# Shaping a minibinder against a PIN domain protein

The surface our binder covers is mostly helical: a patch of leucine and valine, ringed by charged side chains and bordered by a histidine-bearing loop and a short strand. It belongs to a PIN domain-containing protein from the Parcubacteria group.

Here is the target: MSATEKLLKVFLDTSALLSGLNSPLGASGLILSFFKLEKIQIVISQDVIEEAERALKNKFPLLRTALLDFLVSHPVITKKINSTELRRASSLLFTEDAPILAGALKGRVDVLVTLDKKFETMIKNKVKFEVLSPGEFLKKYKSELQS

And here is our starting binder, 89 residues long: MKKKKKSKKYQREVKKYFKKFFKRFAKLLKRLKKKNPNIDPDTLIIFLNFLIRILISLYKALRKPDEDPEELFKNYFTVLKVIFRFFLD

The two are predicted to dock like this:
Amino acid sequence: MSATEKLLKVFLDTSALLSGLNSPLGASGLILSFFKLEKIQIVISQDVIEEAERALKNKFPLLRTALLDFLVSHPVITKKINSTELRRASSLLFTEDAPILAGALKGRVDVLVTLDKKFETMIKNKVKFEVLSPGEFLKKYKSELQS
Amino acid sequence: MKKKKKSKKYQREVKKYFKKFFKRFAKLLKRLKKKNPNIDPDTLIIFLNFLIRILISLYKALRKPDEDPEELFKNYFTVLKVIFRFFLD
Repeated sequence: MSATEKLLKVFLDTSALLSGLNSPLGASGLILSFFKLEKIQIVISQDVIEEAERALKNKFPLLRTALLDFLVSHPVITKKINSTELRRASSLLFTEDAPILAGALKGRVDVLVTLDKKFETMIKNKVKFEVLSPGEFLKKYKSELQS
Repeated sequence: MKKKKKSKKYQREVKKYFKKFFKRFAKLLKRLKKKNPNIDPDTLIIFLNFLIRILISLYKALRKPDEDPEELFKNYFTVLKVIFRFFLD
């Protein structure tokens, strides 16, 4: 990591993470490759890790290995969202997606990447950070990250 | 290039948290041995590769300035627990 260059901090929700692990050449997969090349910093919460573990349990051995490979590459891991943090996020977004928003707020990220377009639309004008799909992220940042 | 000398307080904290990390790691190994006493060599190599990568990464992180030892060891133990859960279950 360059001492003079600030890396973009990118929060991944569980769906974006799992999509990237399952499809390495897809948009989410390319975002993970930028992380492995130390071009961006990825932030996830312990809640995202637990959700990914439950989704991958004993069903997908190759994806389990990919999750471990991602984790040993040093994403920033925030602690579990507490009730106060959840209530704050819920005041901005009263849906089942409030924990995702809470995680991104706790991580003080530059960008939240999500595959959920409804969630994206509902929060993009309510937060200071960018909210992008994986495809939108690449459209905006791919050229800069590849140079 | 000369590294900035770490304080005695920092060194005591690193030793304290490393000792705690080692104790927790030993407990996880004991559970793995109990649940999977005849782990096949290919699975064991994969498991050891992840363990080695974690230890190398932790060593590099401990050499960086401005690292909080408590948070650092907590984060690495979180990843370690995930690794063990995948090989215990």

From the binder's second helix, Phe50, Arg53, Ile54 and Ser57 meet the target between Thr65 and His74. From its third, Val79, Val82, Ile83 and Phe86 gather around target Leu68 and Leu71. Every complex we discuss is a model, so every outcome is a prediction rather than a measurement.

## 1. V82F + F86R

With V82F + F86R, predicted affinity decreases sharply. Binder Val82 and Phe86 both rest against target Glu53 and Leu68, whereas the candidate cannot be placed reliably. Extra bulk and a new charge may both suit this leucine patch poorly.

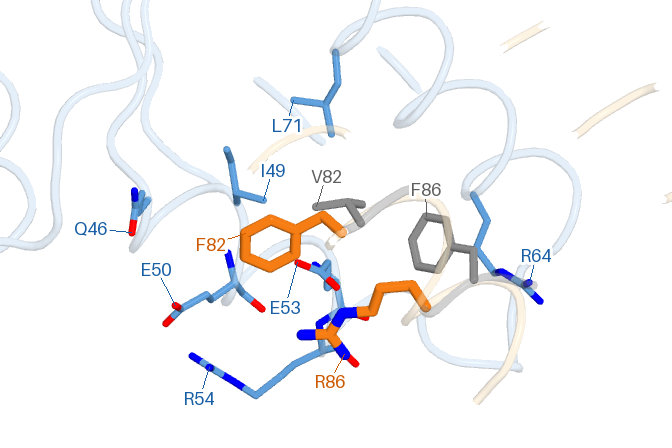
V82F + F86R laid onto the earlier pose, with old side chains gray, new ones orange and target residues, including Glu53, Arg64 and Leu71, blue. The close-ups each come from a single predicted structure, whose polar contacts are dashed; the discussion ignores those that don't recur across predictions.

## 2. T78N + F87W

T78N + F87W sends computed binding far down. Originally, binder Thr78 only grazes target Gln46 and Ile49, and binder Phe87 brushes target Leu68. The candidate has no dependable binding geometry, and those faint contacts don't explain why.

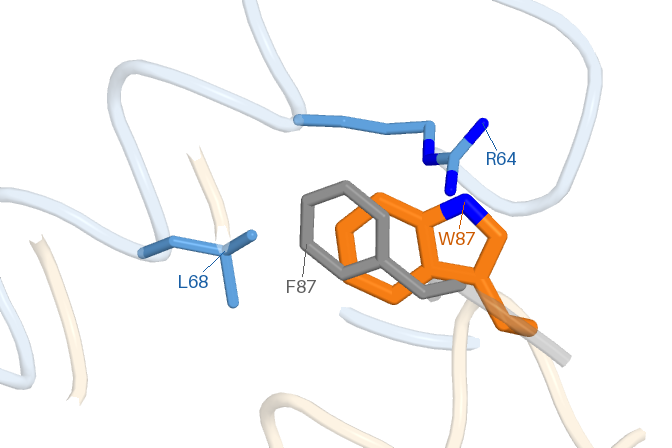
F87W beside target Arg64 and Leu68.

## 3. S57H + V79A

The predicted effect of S57H + V79A is strongly negative. Binder Ser57 starts out hydrogen-bonded to target His74, while Val79 covers target Leu71. No convincing complex emerges, perhaps because histidine crowds the loop or alanine leaves the leucine exposed.

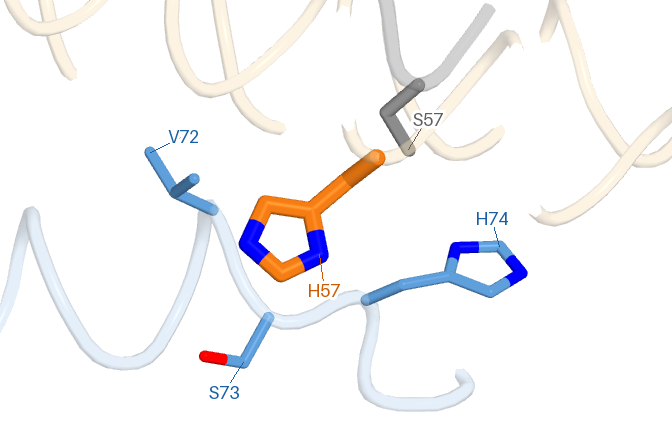
S57H near target Val72, Ser73 and His74.

## 4. F50N + I54Y

The F50N + I54Y candidate is predicted to bind more weakly. Binder Phe50 spans target Thr65, Leu68, Asp69 and Val72; asparagine keeps only Leu68. Tyr54, like the isoleucine it replaces, touches target Val72. Reduced nonpolar coverage may be the cost, though binder Glu71 also loses its salt bridge to target Lys79.

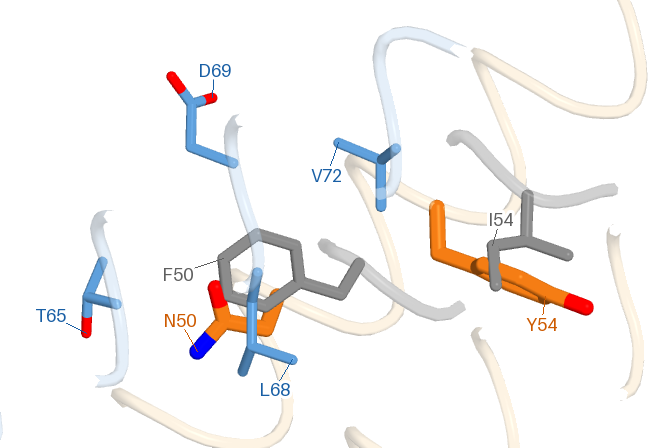
F50N + I54Y with target Thr65, Leu68, Asp69 and Val72.

## 5. Y76F + F86Y

With Y76F + F86Y, predicted affinity increases, and both replacements enter the running best. Binder Phe76 still leans on target His74, without tyrosine's hydrogen bond. Tyr86 keeps target Arg64 and Leu68 but gives up Glu53, Leu67 and a backbone hydrogen bond. Meanwhile, binder Ser57 moves its hydrogen bond from target His74 to the backbone of Val72. The helices may sit more comfortably, but we cannot credit either replacement alone.

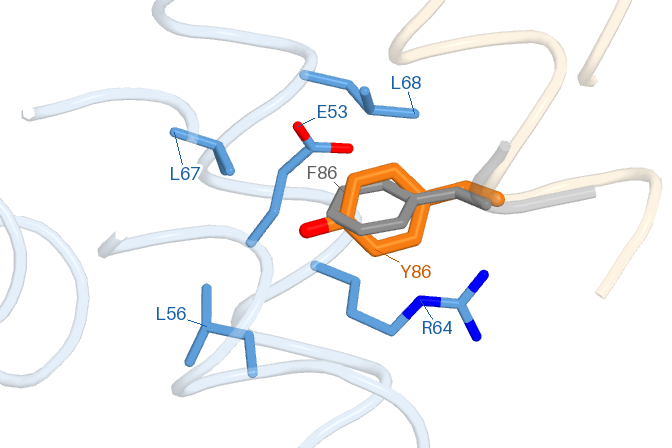
F86Y among target Glu53, Arg64, Leu67 and Leu68.

## 6. S57D + T78V

Computed binding goes down for S57D + T78V. Binder Asp57 trades serine's bond to the target Val72 backbone for one to His74, and Val78 reaches target Gln46. Target Leu68 now meets binder Val82 instead of Ile83. Aspartate's charged side chain cannot donate a hydrogen bond to a backbone carbonyl, which may matter here.

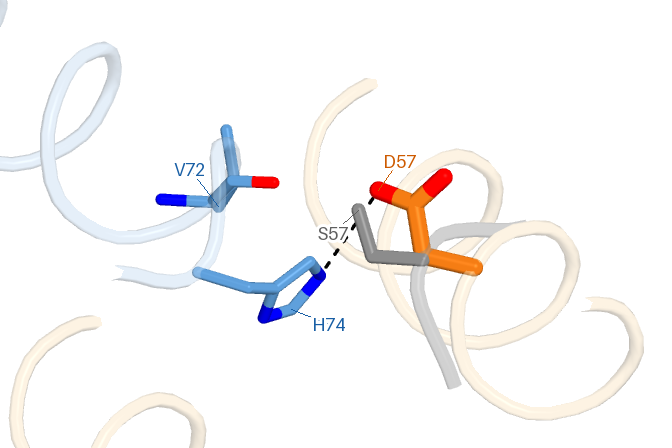
S57D next to target Val72 and His74.

## 7. F25N + T78I

F25N + T78I leaves predicted affinity about the same, so neither is kept. Binder position 25 makes no lasting target contact either way. Ile78 settles against target Gln46 and Ile77, more contact than threonine offers, yet the pair brings no net benefit.

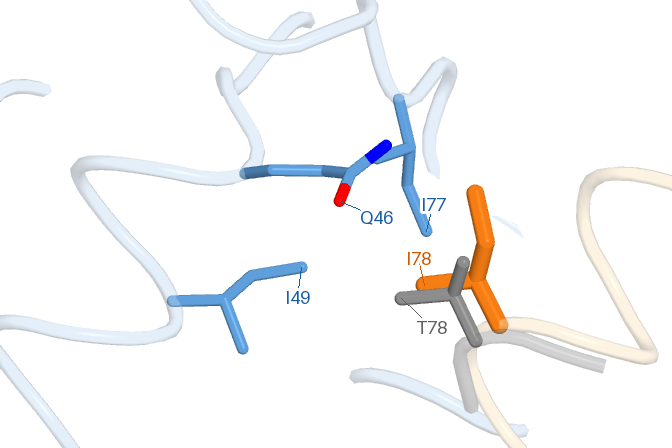
T78I with target Gln46, Ile49 and Ile77.

## 8. F50A + F76E

For F50A + F76E, the predicted effect is severely negative. In the running best, Phe50 lies on target Leu68 and Asp69, and Phe76 on target His74. With both rings gone, the binder's placement is uncertain, plausibly because so much packing surface disappears.

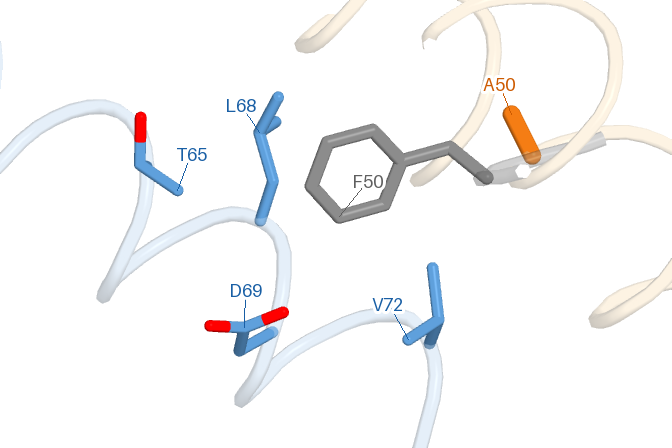
F50A laid onto the earlier pose, by target Thr65, Leu68, Asp69 and Val72.

## 9. R53Y + R85H

The R53Y + R85H candidate is predicted to bind far more weakly. The binder's Arg53 and Arg85 form salt bridges with target Asp69 and Glu53, respectively. Tyrosine and a mostly neutral histidine cannot supply that charge, which may be why no trustworthy arrangement appears.

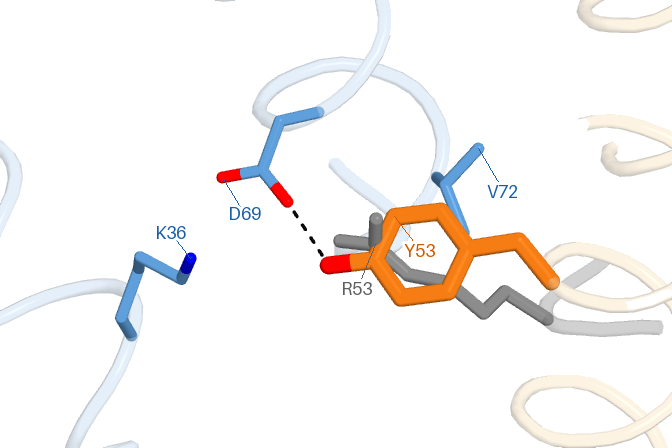
R53Y near target Lys36, Asp69 and Val72.

## 10. F50Q + K60F + E71V + D89T

Predicted affinity decreases steeply with F50Q + K60F + E71V + D89T. Of these binder residues, only Phe50 has a firm contact, on target Leu68 and Asp69; Glu71 just skims target Lys79. Losing the ring is a reasonable suspect, but four replacements and an unresolved complex leave the cause open.

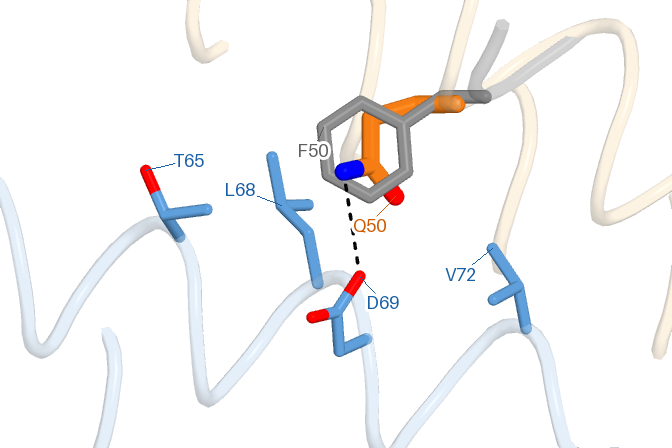
F50Q facing target Thr65, Leu68, Asp69 and Val72.

## 11. V82H + Y86W

With V82H + Y86W, computed binding goes down a long way. Binder His82 keeps valine's contacts with target Glu53 and Leu71, adding Ile49 and a hydrogen bond to Glu53. Trp86 retains target Arg64 and Leu68. The contacts don't account for the drop, although crowding is a possibility.

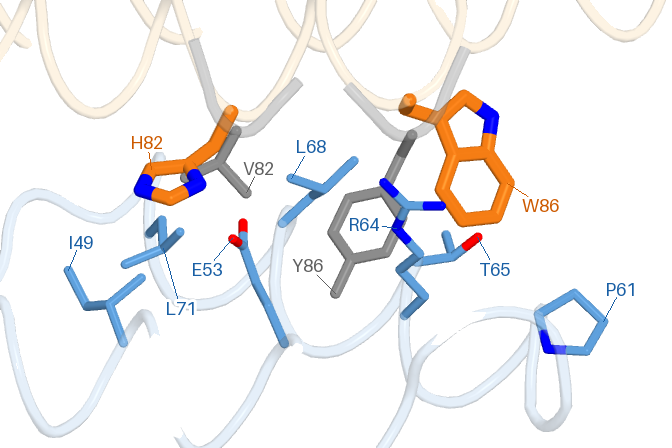
V82H + Y86W amid target Ile49, Glu53, Arg64, Leu68 and Leu71.

## 12. F50W + F76Q

F50W + F76Q has a negative predicted effect. Binder Trp50 extends beyond target Leu68 and Asp69 to Thr65 and Val72, while Gln76 stays on target His74 and adds a hydrogen bond. However, binder Arg53 slips off target Val72. The larger ring may displace its neighbor, or glutamine may cover the histidine less well.

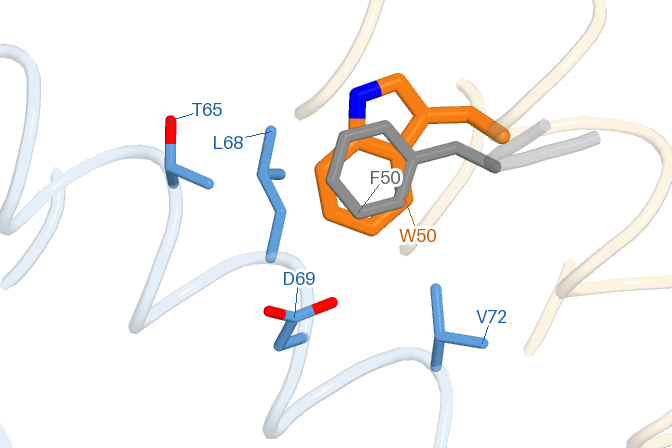
F50W over target Thr65, Leu68, Asp69 and Val72.

## 13. I45P + K74R

The I45P + K74R candidate is predicted to bind more tightly and becomes the running best. Binder position 45 has no stable target contact before or after. Arg74, like lysine, puts positive charge near target Lys79, but now also presses against it. Binder Val82 takes over target Leu68 from Ile83. Arginine's packing may help, or proline may adjust the second helix.

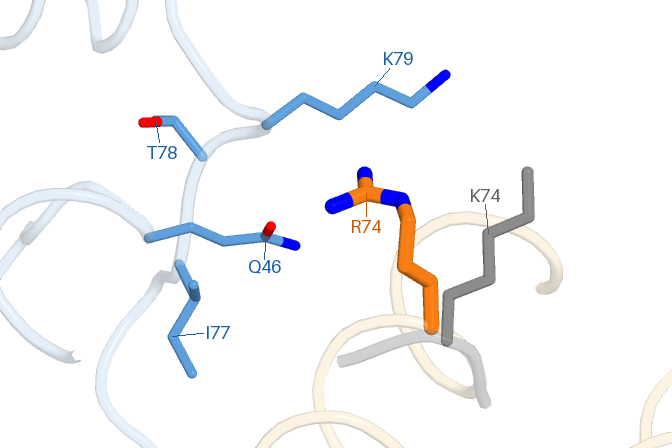
K74R alongside target Gln46, Ile77, Thr78 and Lys79.

## 14. F50H + L72P

Predicted affinity decreases for F50H + L72P. Binder His50 keeps target Leu68, exchanges Thr65 for Val72 and hydrogen-bonds to Asp69. Pro72 loses leucine's light touch on target His74, and binder Phe76 leaves that histidine as Ser57 moves against it. Proline may distort the third helix, or position 50 may tolerate polarity poorly.

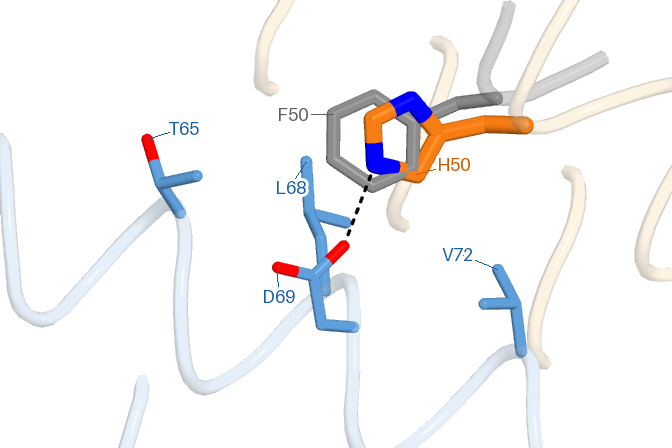
F50H with target Thr65, Leu68, Asp69 and Val72.

## 15. R12K + F18L + Y59K + D68E

Computed binding goes up with R12K + F18L + Y59K + D68E, and all four are carried forward. None of these positions consistently touches the target, before or after. Instead, binder Lys60 gains a salt bridge to target Glu38 and binder Glu67 a hydrogen bond to target His74, while Ile54 leaves target Val72. The benefit appears indirect.

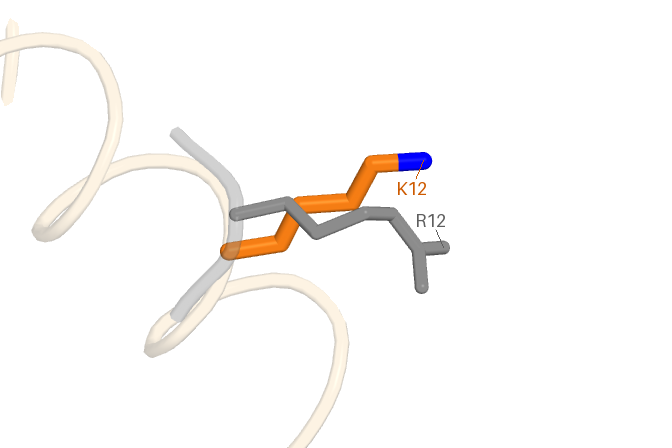
R12K, with no target residue close enough to draw.

## 16. F50Q + E67D

The predicted effect of F50Q + E67D is heavily negative. Where binder Phe50 covers target Thr65, Leu68 and Val72, glutamine makes only glancing contact. The shorter Asp67 loses the hydrogen bond to target His74. Either loss could contribute.

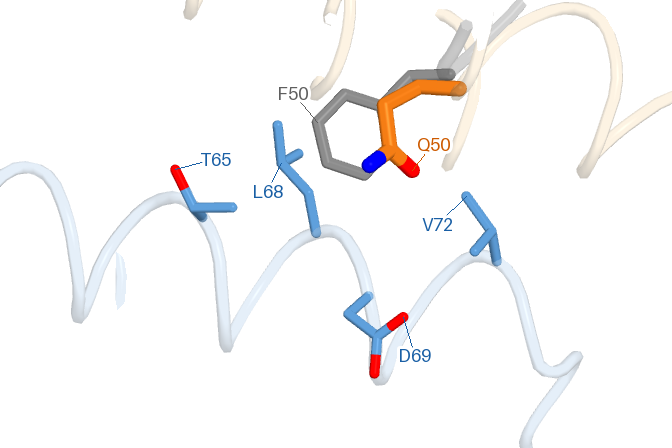
F50Q beside target Thr65, Leu68, Asp69 and Val72.

## What this target wants

Candidate 15 is the overall best, predicted to bind far more tightly than the start, with a confidently modeled interface. It carries R12K + F18L + I45P + Y59K + D68E + K74R + Y76F + F86Y.

Here is its sequence: MKKKKKSKKYQKEVKKYLKKFFKRFAKLLKRLKKKNPNIDPDTLPIFLNFLIRILISLKKALRKPDEEPEELFRNFFTVLKVIFRYFLD

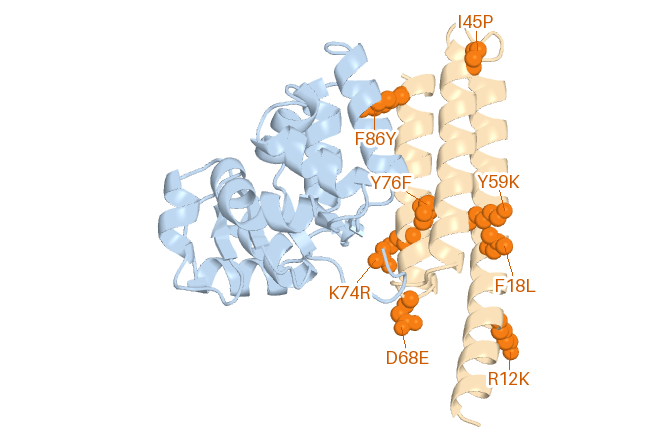
The whole final complex, with the target pale blue, the binder pale orange and side chains that differ from the start as orange spheres.

The predictions favor nonpolar coverage of target Leu68, Leu71 and Val72, supplied by phenylalanine at binder position 50 and compact valines at 79 and 82. On either side they favor aromatic rings: Phe76 against target His74, and Tyr86 against target Arg64 and Leu68.

Around that core, they favor matched charges, with binder Arg53, Arg85 and Lys60 meeting target Asp69, Glu53 and Glu38. Binder Ser57 and Glu67 add hydrogen bonds to the target's Val72 backbone and His74.

Because replacements always come in groups here, the cautions are inferences. The predictions disfavor candidates that replace Phe50, enlarge Val82, remove the salt-bridging arginines or give up the ring at 76. And extra contacts alone are no promise of tighter predicted binding.